# Substitutions in a minibinder against hemerythrin

The surface of bacterial hemerythrin covered by this binder is mostly helical, with hydrophobic and aromatic side chains bordered by acidic and basic ones. The 87-residue minibinder lay against it mainly through its fourth helix. None of these binders was made or assayed, and all structures and binding effects are predictions.

Target sequence: MKTPDPSKPLGYAPMDAVHAEFDTLVAQALACPDDRLHACLARLQEHLLSHFGQEDDWMRQTAFPAGDCHIEEHGKVLASGVQVLDLVAQGNLAIGRDFAAELERWFPGHADYLDSALAAWMCKRQFGGKPVVLHARKAHV

Starting binder sequence: NELSEEEYKDYLKIRKIILKYAKKIKKAKSKKEKEKVVEELHKALKPFKDKELIKKAFRDLVDEKYGSLYIFHLFIMYLVEVRRKSQ

Predicted starting complex, target first:
Amino acid sequence: MKTPDPSKPLGYAPMDAVHAEFDTLVAQALACPDDRLHACLARLQEHLLSHFGQEDDWMRQTAFPAGDCHIEEHGKVLASGVQVLDLVAQGNLAIGRDFAAELERWFPGHADYLDSALAAWMCKRQFGGKPVVLHARKAHV
Amino acid sequence: NELSEEEYKDYLKIRKIILKYAKKIKKAKSKKEKEKVVEELHKALKPFKDKELIKKAFRDLVDEKYGSLYIFHLFIMYLVEVRRKSQ
Repeated sequence: MKTPDPSKPLGYAPMDAVHAEFDTLVAQALACPDDRLHACLARLQEHLLSHFGQEDDWMRQTAFPAGDCHIEEHGKVLASGVQVLDLVAQGNLAIGRDFAAELERWFPGHADYLDSALAAWMCKRQFGGKPVVLHARKAHV
Repeated sequence: NELSEEEYKDYLKIRKIILKYAKKIKKAKSKKEKEKVVEELHKALKPFKDKELIKKAFRDLVDEKYGSLYIFHLFIMYLVEVRRKSQ
């Protein structure tokens, strides 16, 4: 059985910061008391909406070749979160804990597989496929 | 190994069912088609009484990244369906 890992840095600073916030929020949803679960999950869902929305816009603006698949996966996670929040509001706390745990397990694979392709794409468009420290701050800009 | 021989046989059957329905959910074009896929999945998994074994199979497949980006979504929809049917 695999244990969950925190998200690994991808080397593109805007994604790394947002992924670190995800790790914090999912840990809070896993650890919080039952009477705070809905609020913790709502904050996690708000983060995912903002996080995925920014990434989706970025993929569209750059015509990222695998963008439709990435955007579709984001949409499915968000839809699952909407359903879960409704059930937790009705008192079904167990599905809320399940969702947080499964998001934690899912996210490193998402980051390693789909978001890494996006980060590499951005580097390729700007520097011929060579990763550099460039997108938020770099020496020659 | 944590699984008995009987548990391992069920585990393999459950994995095959999950992969079958992951392909079906990927091909579903509408909300109603997706809901039908999940209802059929729930029915297919109902004979397996070990609920933790079902969850283990989903989790292992999510971790393996075996060709399907839809297994996480299918898993959450399955968990929702189970709780909806139990009321």

Each round placed substitutions in the parent, the best binder up to that point, and compared the variant with it.

## Round 1: Lys65Asn, Val80Trp and Arg83Lys

With Lys65Asn, Val80Trp and Arg83Lys, predicted affinity fell. In the parent's helix 4, Val80 rested against target Leu87, while Arg83 met target Ala94 and Ile95 and formed a salt bridge with Asp98. Binder Lys65, in helix 3, had no consistent partner. The variant could not be placed reliably, so crowding by the bulky tryptophan was only one possible cause.

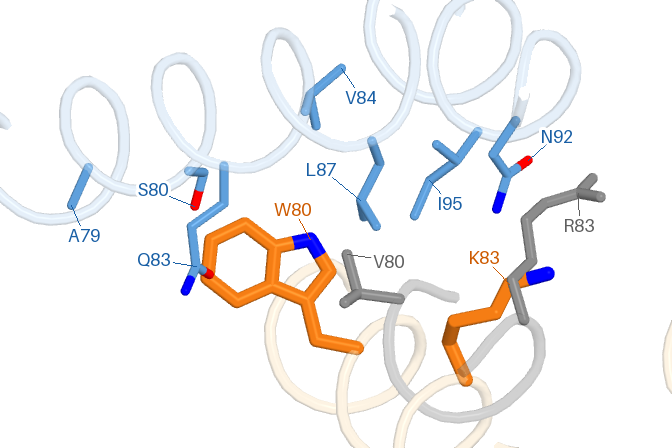
Val80Trp and Arg83Lys are shown near target Gln83, Leu87 and Ile95, with old side chains gray, new ones orange and target residues blue. In every panel, a dashed line is a polar contact in that particular model; only those that persist from model to model count as bonds in the text.

## Round 2: Ile76Asp and Arg83Thr

Ile76Asp and Arg83Thr together were predicted to diminish binding. Binder Ile76, in helix 4, had sat against target Ser80, Phe99 and Glu102. No dependable arrangement emerged, but aspartate would bring a negative charge near that glutamate, and threonine could not keep the arginine's salt bridge.

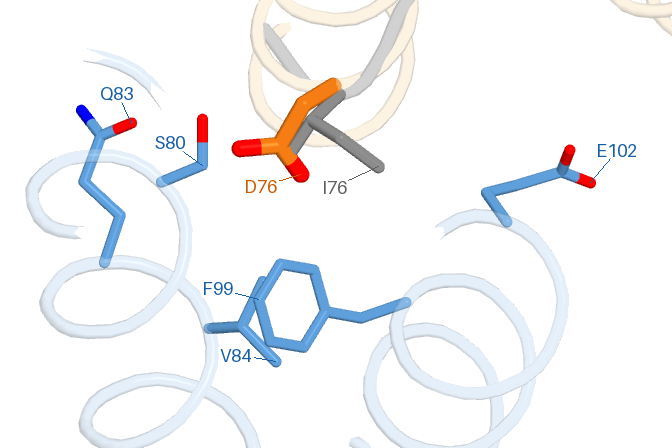
Ile76Asp is overlaid on the parent's pose beside target Ser80, Phe99 and Glu102.

## Round 3: Tyr70Ser and Ile76Asn

Predicted binding was weaker with Tyr70Ser and Ile76Asn. Both removed nonpolar surface from binder helix 4, where Tyr70 had leaned on target Lys76 and Ile76 on target Phe99. Lost packing was a plausible explanation, although the variant's position on the target was uncertain.

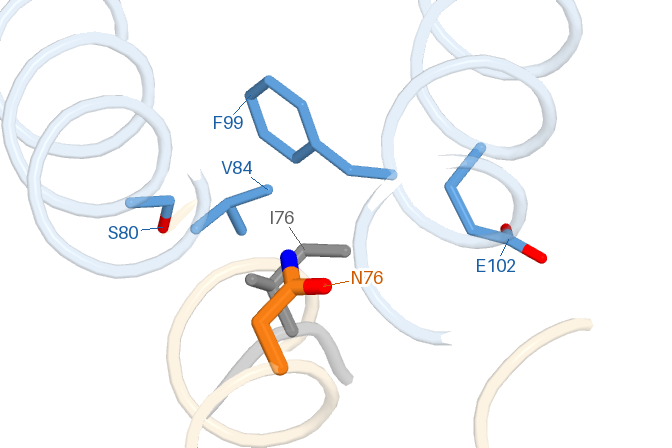
Ile76Asn appears with target Ser80, Val84, Phe99 and Glu102.

## Round 4: Phe72Glu, Phe75Tyr and Leu79Lys

The variant carrying Phe72Glu, Phe75Tyr and Leu79Lys was predicted to bind more weakly. Along the parent's helix 4, Phe72 nestled among target Val77, Glu102, Leu103 and Trp106, Phe75 touched target Glu102, and Leu79 met target Ile95 and Asp98. Burying charges is costly, which may have counted against the glutamate and lysine, but the new contacts could not be established.

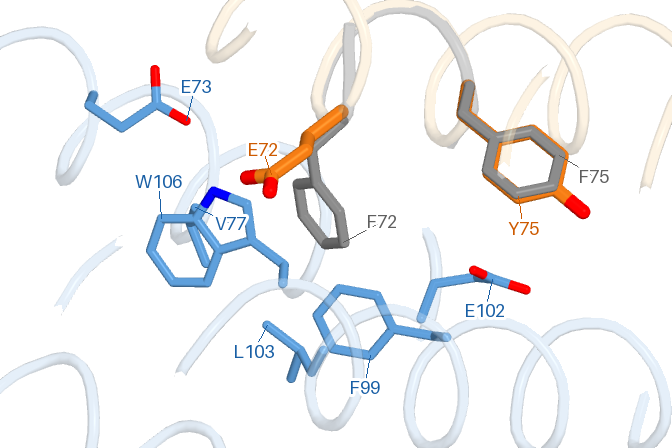
Phe72Glu and Phe75Tyr are superimposed on the parent's pose near target Val77, Glu102 and Trp106.

## Round 5: Arg59Lys and Ile76Leu

Arg59Lys and Ile76Leu had a negative predicted effect, leaving the starting design as the parent. Binder Arg59, in helix 3, had paired with target Glu102 while lying near the like-charged Arg105. Both substitutions preserved chemical character and changed shape. Without a trustworthy model of the complex, the contacts did not explain the result.

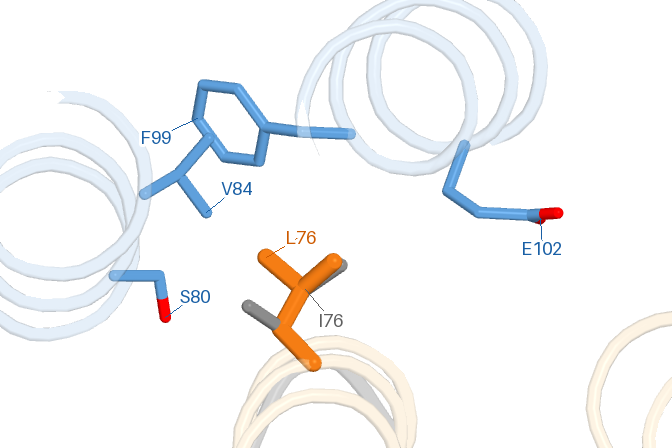
Ile76Leu is laid onto the parent's pose beside target Ser80, Phe99 and Glu102.

## Round 6: Leu69Ile and Arg83His

Leu69Ile and Arg83His were predicted to boost binding greatly, and both were carried forward. In binder helix 4, Leu69 had contacted target Glu73, whereas Ile69 also reached target Lys76 and Trp106. Binder His83 gave up the arginine's contacts, including its salt bridge, to settle against target Leu87 and hydrogen-bond with Asn92.

The binder also shifted. Its Val62 and Asp63 gained contact with target Arg105, and its Tyr66 with target Gly109, while target Glu102 lost its salt bridge to binder Arg59 and its packing with binder Ile76. A better overall fit may have outweighed those losses, though neither substitution could be credited alone.

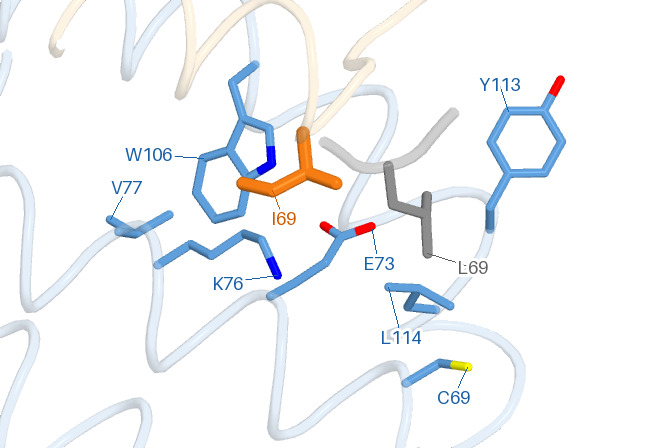
Leu69Ile is shown with target Glu73, Lys76, Val77 and Trp106.

## Round 7: Arg59Trp, Tyr66Asn and Ile76Tyr

With Arg59Trp, Tyr66Asn and Ile76Tyr, predicted affinity fell sharply. The parent's loop residue Tyr66 had covered target Pro108, Gly109, Asp112 and Tyr113, hydrogen-bonding to Asp112. Asparagine was probably too small to do the same, and large rings at binder positions 59 and 76 may have crowded the interface. The variant had no reliable placement to check either idea against.

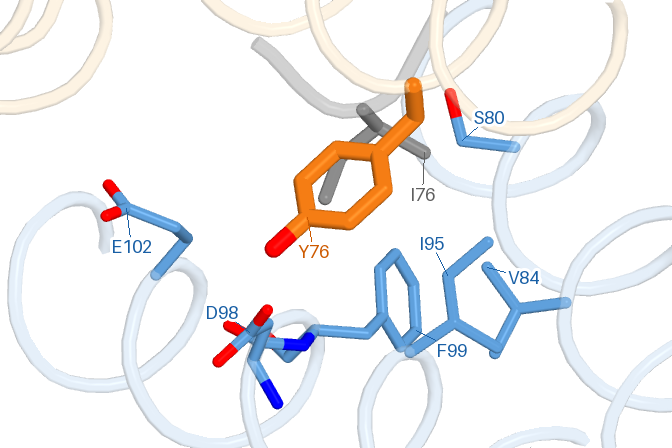
Ile76Tyr appears among target Ser80, Val84, Phe99 and Glu102.

## Round 8: Phe72Ala

Phe72Ala made predicted binding weaker. The binder's ring had fitted among target Val77, Phe99, Glu102, Leu103 and Trp106, but alanine only grazed Glu102. Binder Asp63 also lost its packing against target Arg105. New hydrogen bonds from binder His73 and Arg84 to target Ser80 and Gln83, respectively, apparently could not compensate for vacating the hydrophobic patch.

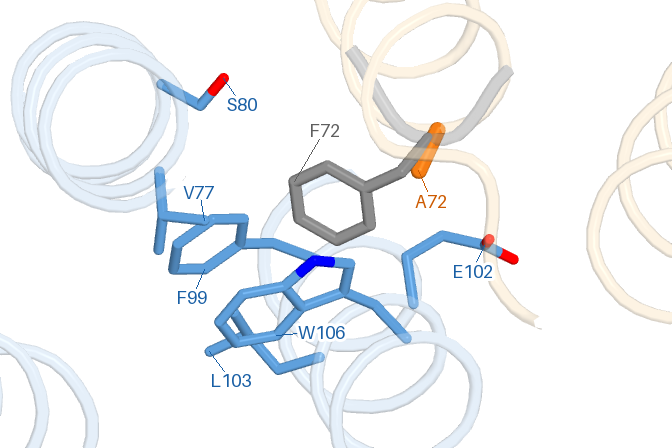
Phe72Ala is drawn with target Val77, Phe99, Leu103 and Trp106.

## Round 9: Lys34Glu

Predicted affinity rose with Lys34Glu, which became part of the parent. Binder Lys34, in helix 2, had held a positive charge close to target Lys76. Glutamate formed a salt bridge with that lysine instead. The gain could have come from removing repulsion, adding attraction or both.

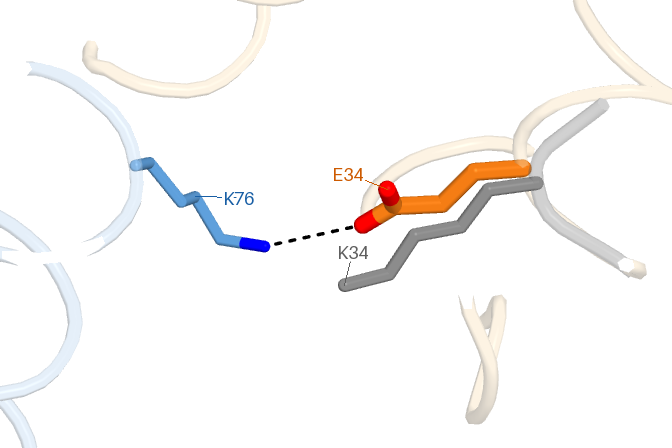
Lys34Glu is shown beside target Lys76.

## Round 10: Phe72Leu

The Phe72Leu variant was predicted to bind much more weakly. Leucine still reached target Glu102 and Trp106 but lost Val77, Phe99 and Leu103. Binder Arg59 traded its proximity to target Arg105 for a salt bridge with target Asp98, without rescuing the design. Being hydrophobic was apparently not enough at binder position 72, where the ring's reach and flat shape seemed to matter.

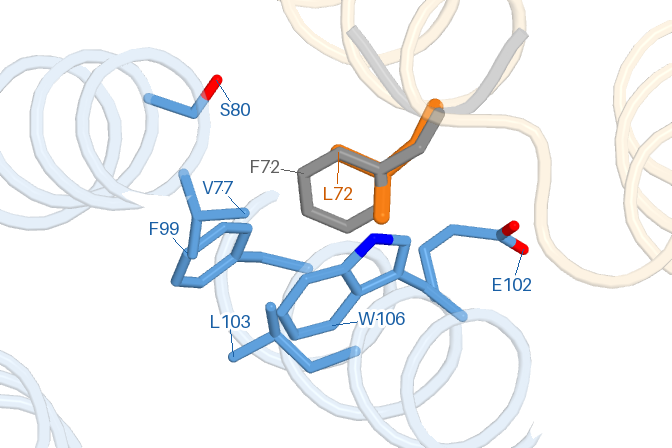
Phe72Leu appears with target Val77, Phe99, Glu102 and Trp106.

## Round 11: Val62Ser, Asp63Thr and Ile76Met

Val62Ser, Asp63Thr and Ile76Met gave stronger predicted binding, and all three were kept. In binder helix 3, Ser62 retained valine's contact with target Arg105 and added a hydrogen bond to target Glu102. Binder Thr63 only brushed Arg105, with which the parent's aspartate had formed a salt bridge.

Binder Met76 kept target Ser80 and Phe99 as partners and also reached Glu102, as suits a longer, flexible side chain. These additions may have outweighed the lost bridge, but their separate contributions were unknown.

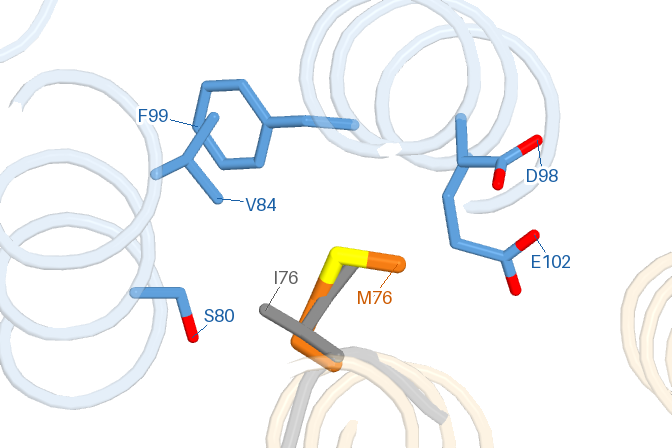
Ile76Met is drawn beside target Ser80, Phe99 and Glu102.

## Round 12: Gly67Tyr and Phe72Leu

The predicted effect of Gly67Tyr with Phe72Leu was strongly negative. Gly67, in the binder loop before helix 4, had skimmed target Glu73, Arg105, Trp106, Gly109 and His110, whereas tyrosine found no lasting contact. Binder Leu72 again missed much of the hydrophobic patch, and binder Ser62 and Tyr66 lost packing. Since Phe72Leu had been damaging alone, this round could not establish the tyrosine's share.

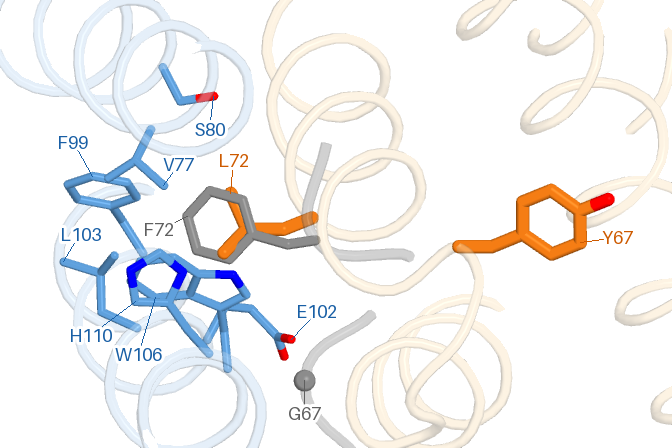
Phe72Leu and Gly67Tyr are shown with target Phe99, Trp106 and His110.

## Round 13: Thr63Glu, Gly67Ile and Val80Trp

Combining Thr63Glu, Gly67Ile and Val80Trp was predicted to diminish binding substantially. Glutamate might have paired with target Arg105, but no credible complex was obtained. The branched isoleucine could have strained the binder's loop, and tryptophan may have been too large where valine had fitted against target Gln83 and Leu87.

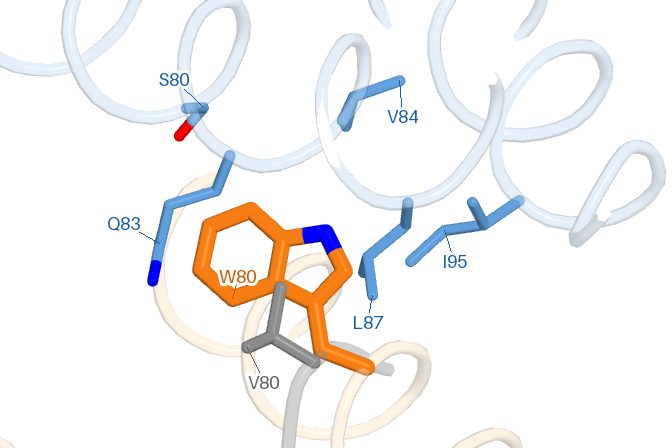
Val80Trp appears near target Gln83, Val84 and Leu87.

## Round 14: Gly67Asn

Predicted affinity fell steeply with Gly67Asn. Asparagine made only a glancing contact with target Glu73. Its binder neighbor Tyr66 lost its packing against target Pro108 and Asp112 and its hydrogen bond to the latter, although binder Tyr70 gained contact with target Lys76. Glycine permits close approaches and backbone angles that other residues tolerate less well, so replacing it probably disturbed the loop.

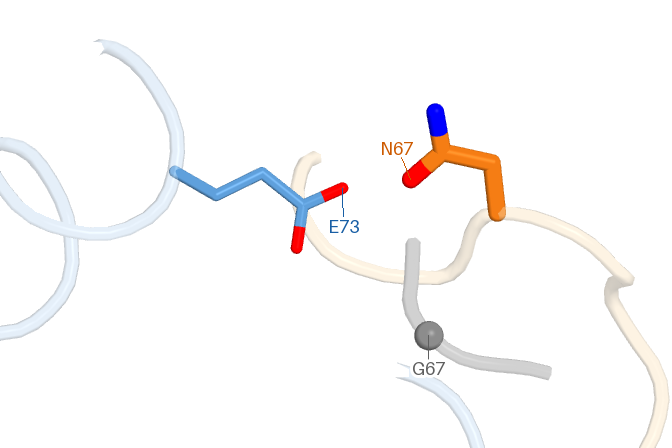
Gly67Asn is shown near target Glu73, with the parent laid onto the variant's pose.

## Round 15: Glu34Gln

Glu34Gln left predicted binding essentially unchanged, and the parent kept its glutamate. Neutral glutamine lost the salt bridge and scarcely met target Lys76. This suggested that the gain in round 9 came mostly from removing the binder's positive charge, with little added by the bridge itself.

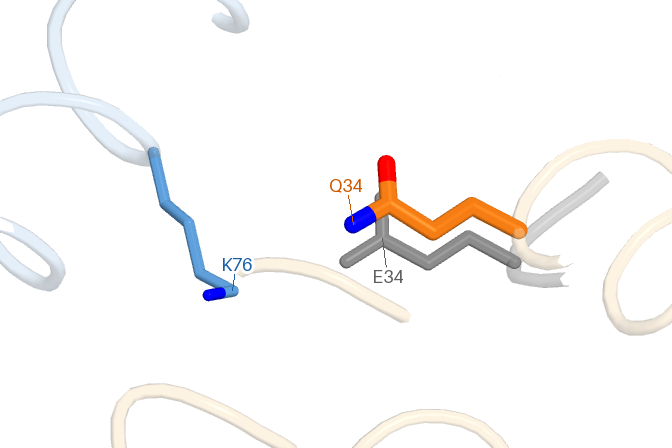
Glu34Gln is drawn next to target Lys76.

## Round 16: Gly67Tyr

With Gly67Tyr alone, predicted binding was far weaker. Tyrosine replaced glycine's light contacts with no stable ones. Binder Ser62 lost its packing against target Arg105, as did binder Tyr66 against target Pro108 and Gly109, while binder Tyr70 gained contact with target Lys76. As with asparagine, the cost seemed to lie in displacing neighboring residues.

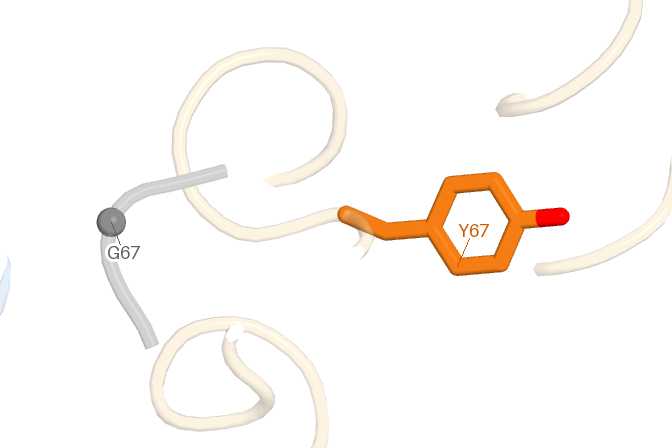
Gly67Tyr is shown with the parent overlaid on the variant's pose and no target residue near enough to draw.

## The resulting design

The best design was the variant from round 11, which differed from the start by Lys34Glu, Val62Ser, Asp63Thr, Leu69Ile, Ile76Met and Arg83His. It was predicted to bind far more tightly than the starting binder, and its interface was modelled with confidence.

Final binder sequence: NELSEEEYKDYLKIRKIILKYAKKIKKAKSKKEEEKVVEELHKALKPFKDKELIKKAFRDLSTEKYGSIYIFHLFMMYLVEVHRKSQ

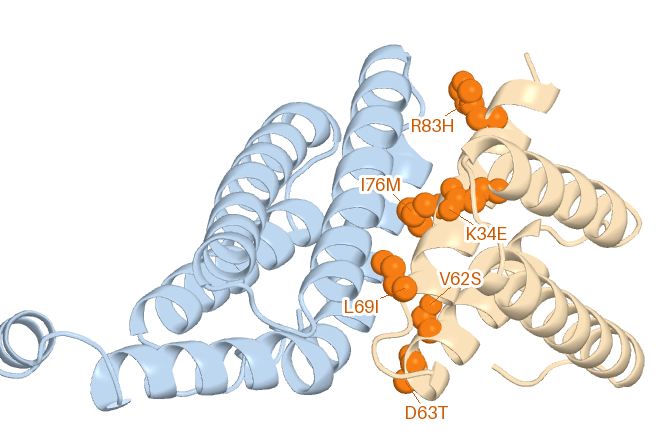
The whole complex shows the target in pale blue and the binder in pale orange, with side chains that differ from the start as orange spheres.

## What this target wants from a binder

The predictions favored a largely hydrophobic face on binder helix 4, centered on Phe72 against target Val77, Phe99, Leu103 and Trp106. Binder Ile69, Phe75, Met76, Leu79 and Val80 extended that face, and His83 added a hydrogen bond to target Asn92. These surrounding positions were varied only in combinations, so their individual preferences were less certain.

In the binder's loop, the predictions favored Gly67, apparently because it let Tyr66 lie against target Pro108, Gly109 and Asp112. Binder position 34 was best acidic or neutral opposite target Lys76, and a small polar Ser62 facing target Glu102 belonged to a favorable combination.

The clearest things to avoid in the binder were a smaller side chain at 72, a replacement for glycine at 67 and a positive charge at 34. More tentatively, the predictions disfavored aspartate, asparagine, leucine or tyrosine at 76 and tryptophan at 80, each of which appeared only in combinations with weaker predicted binding.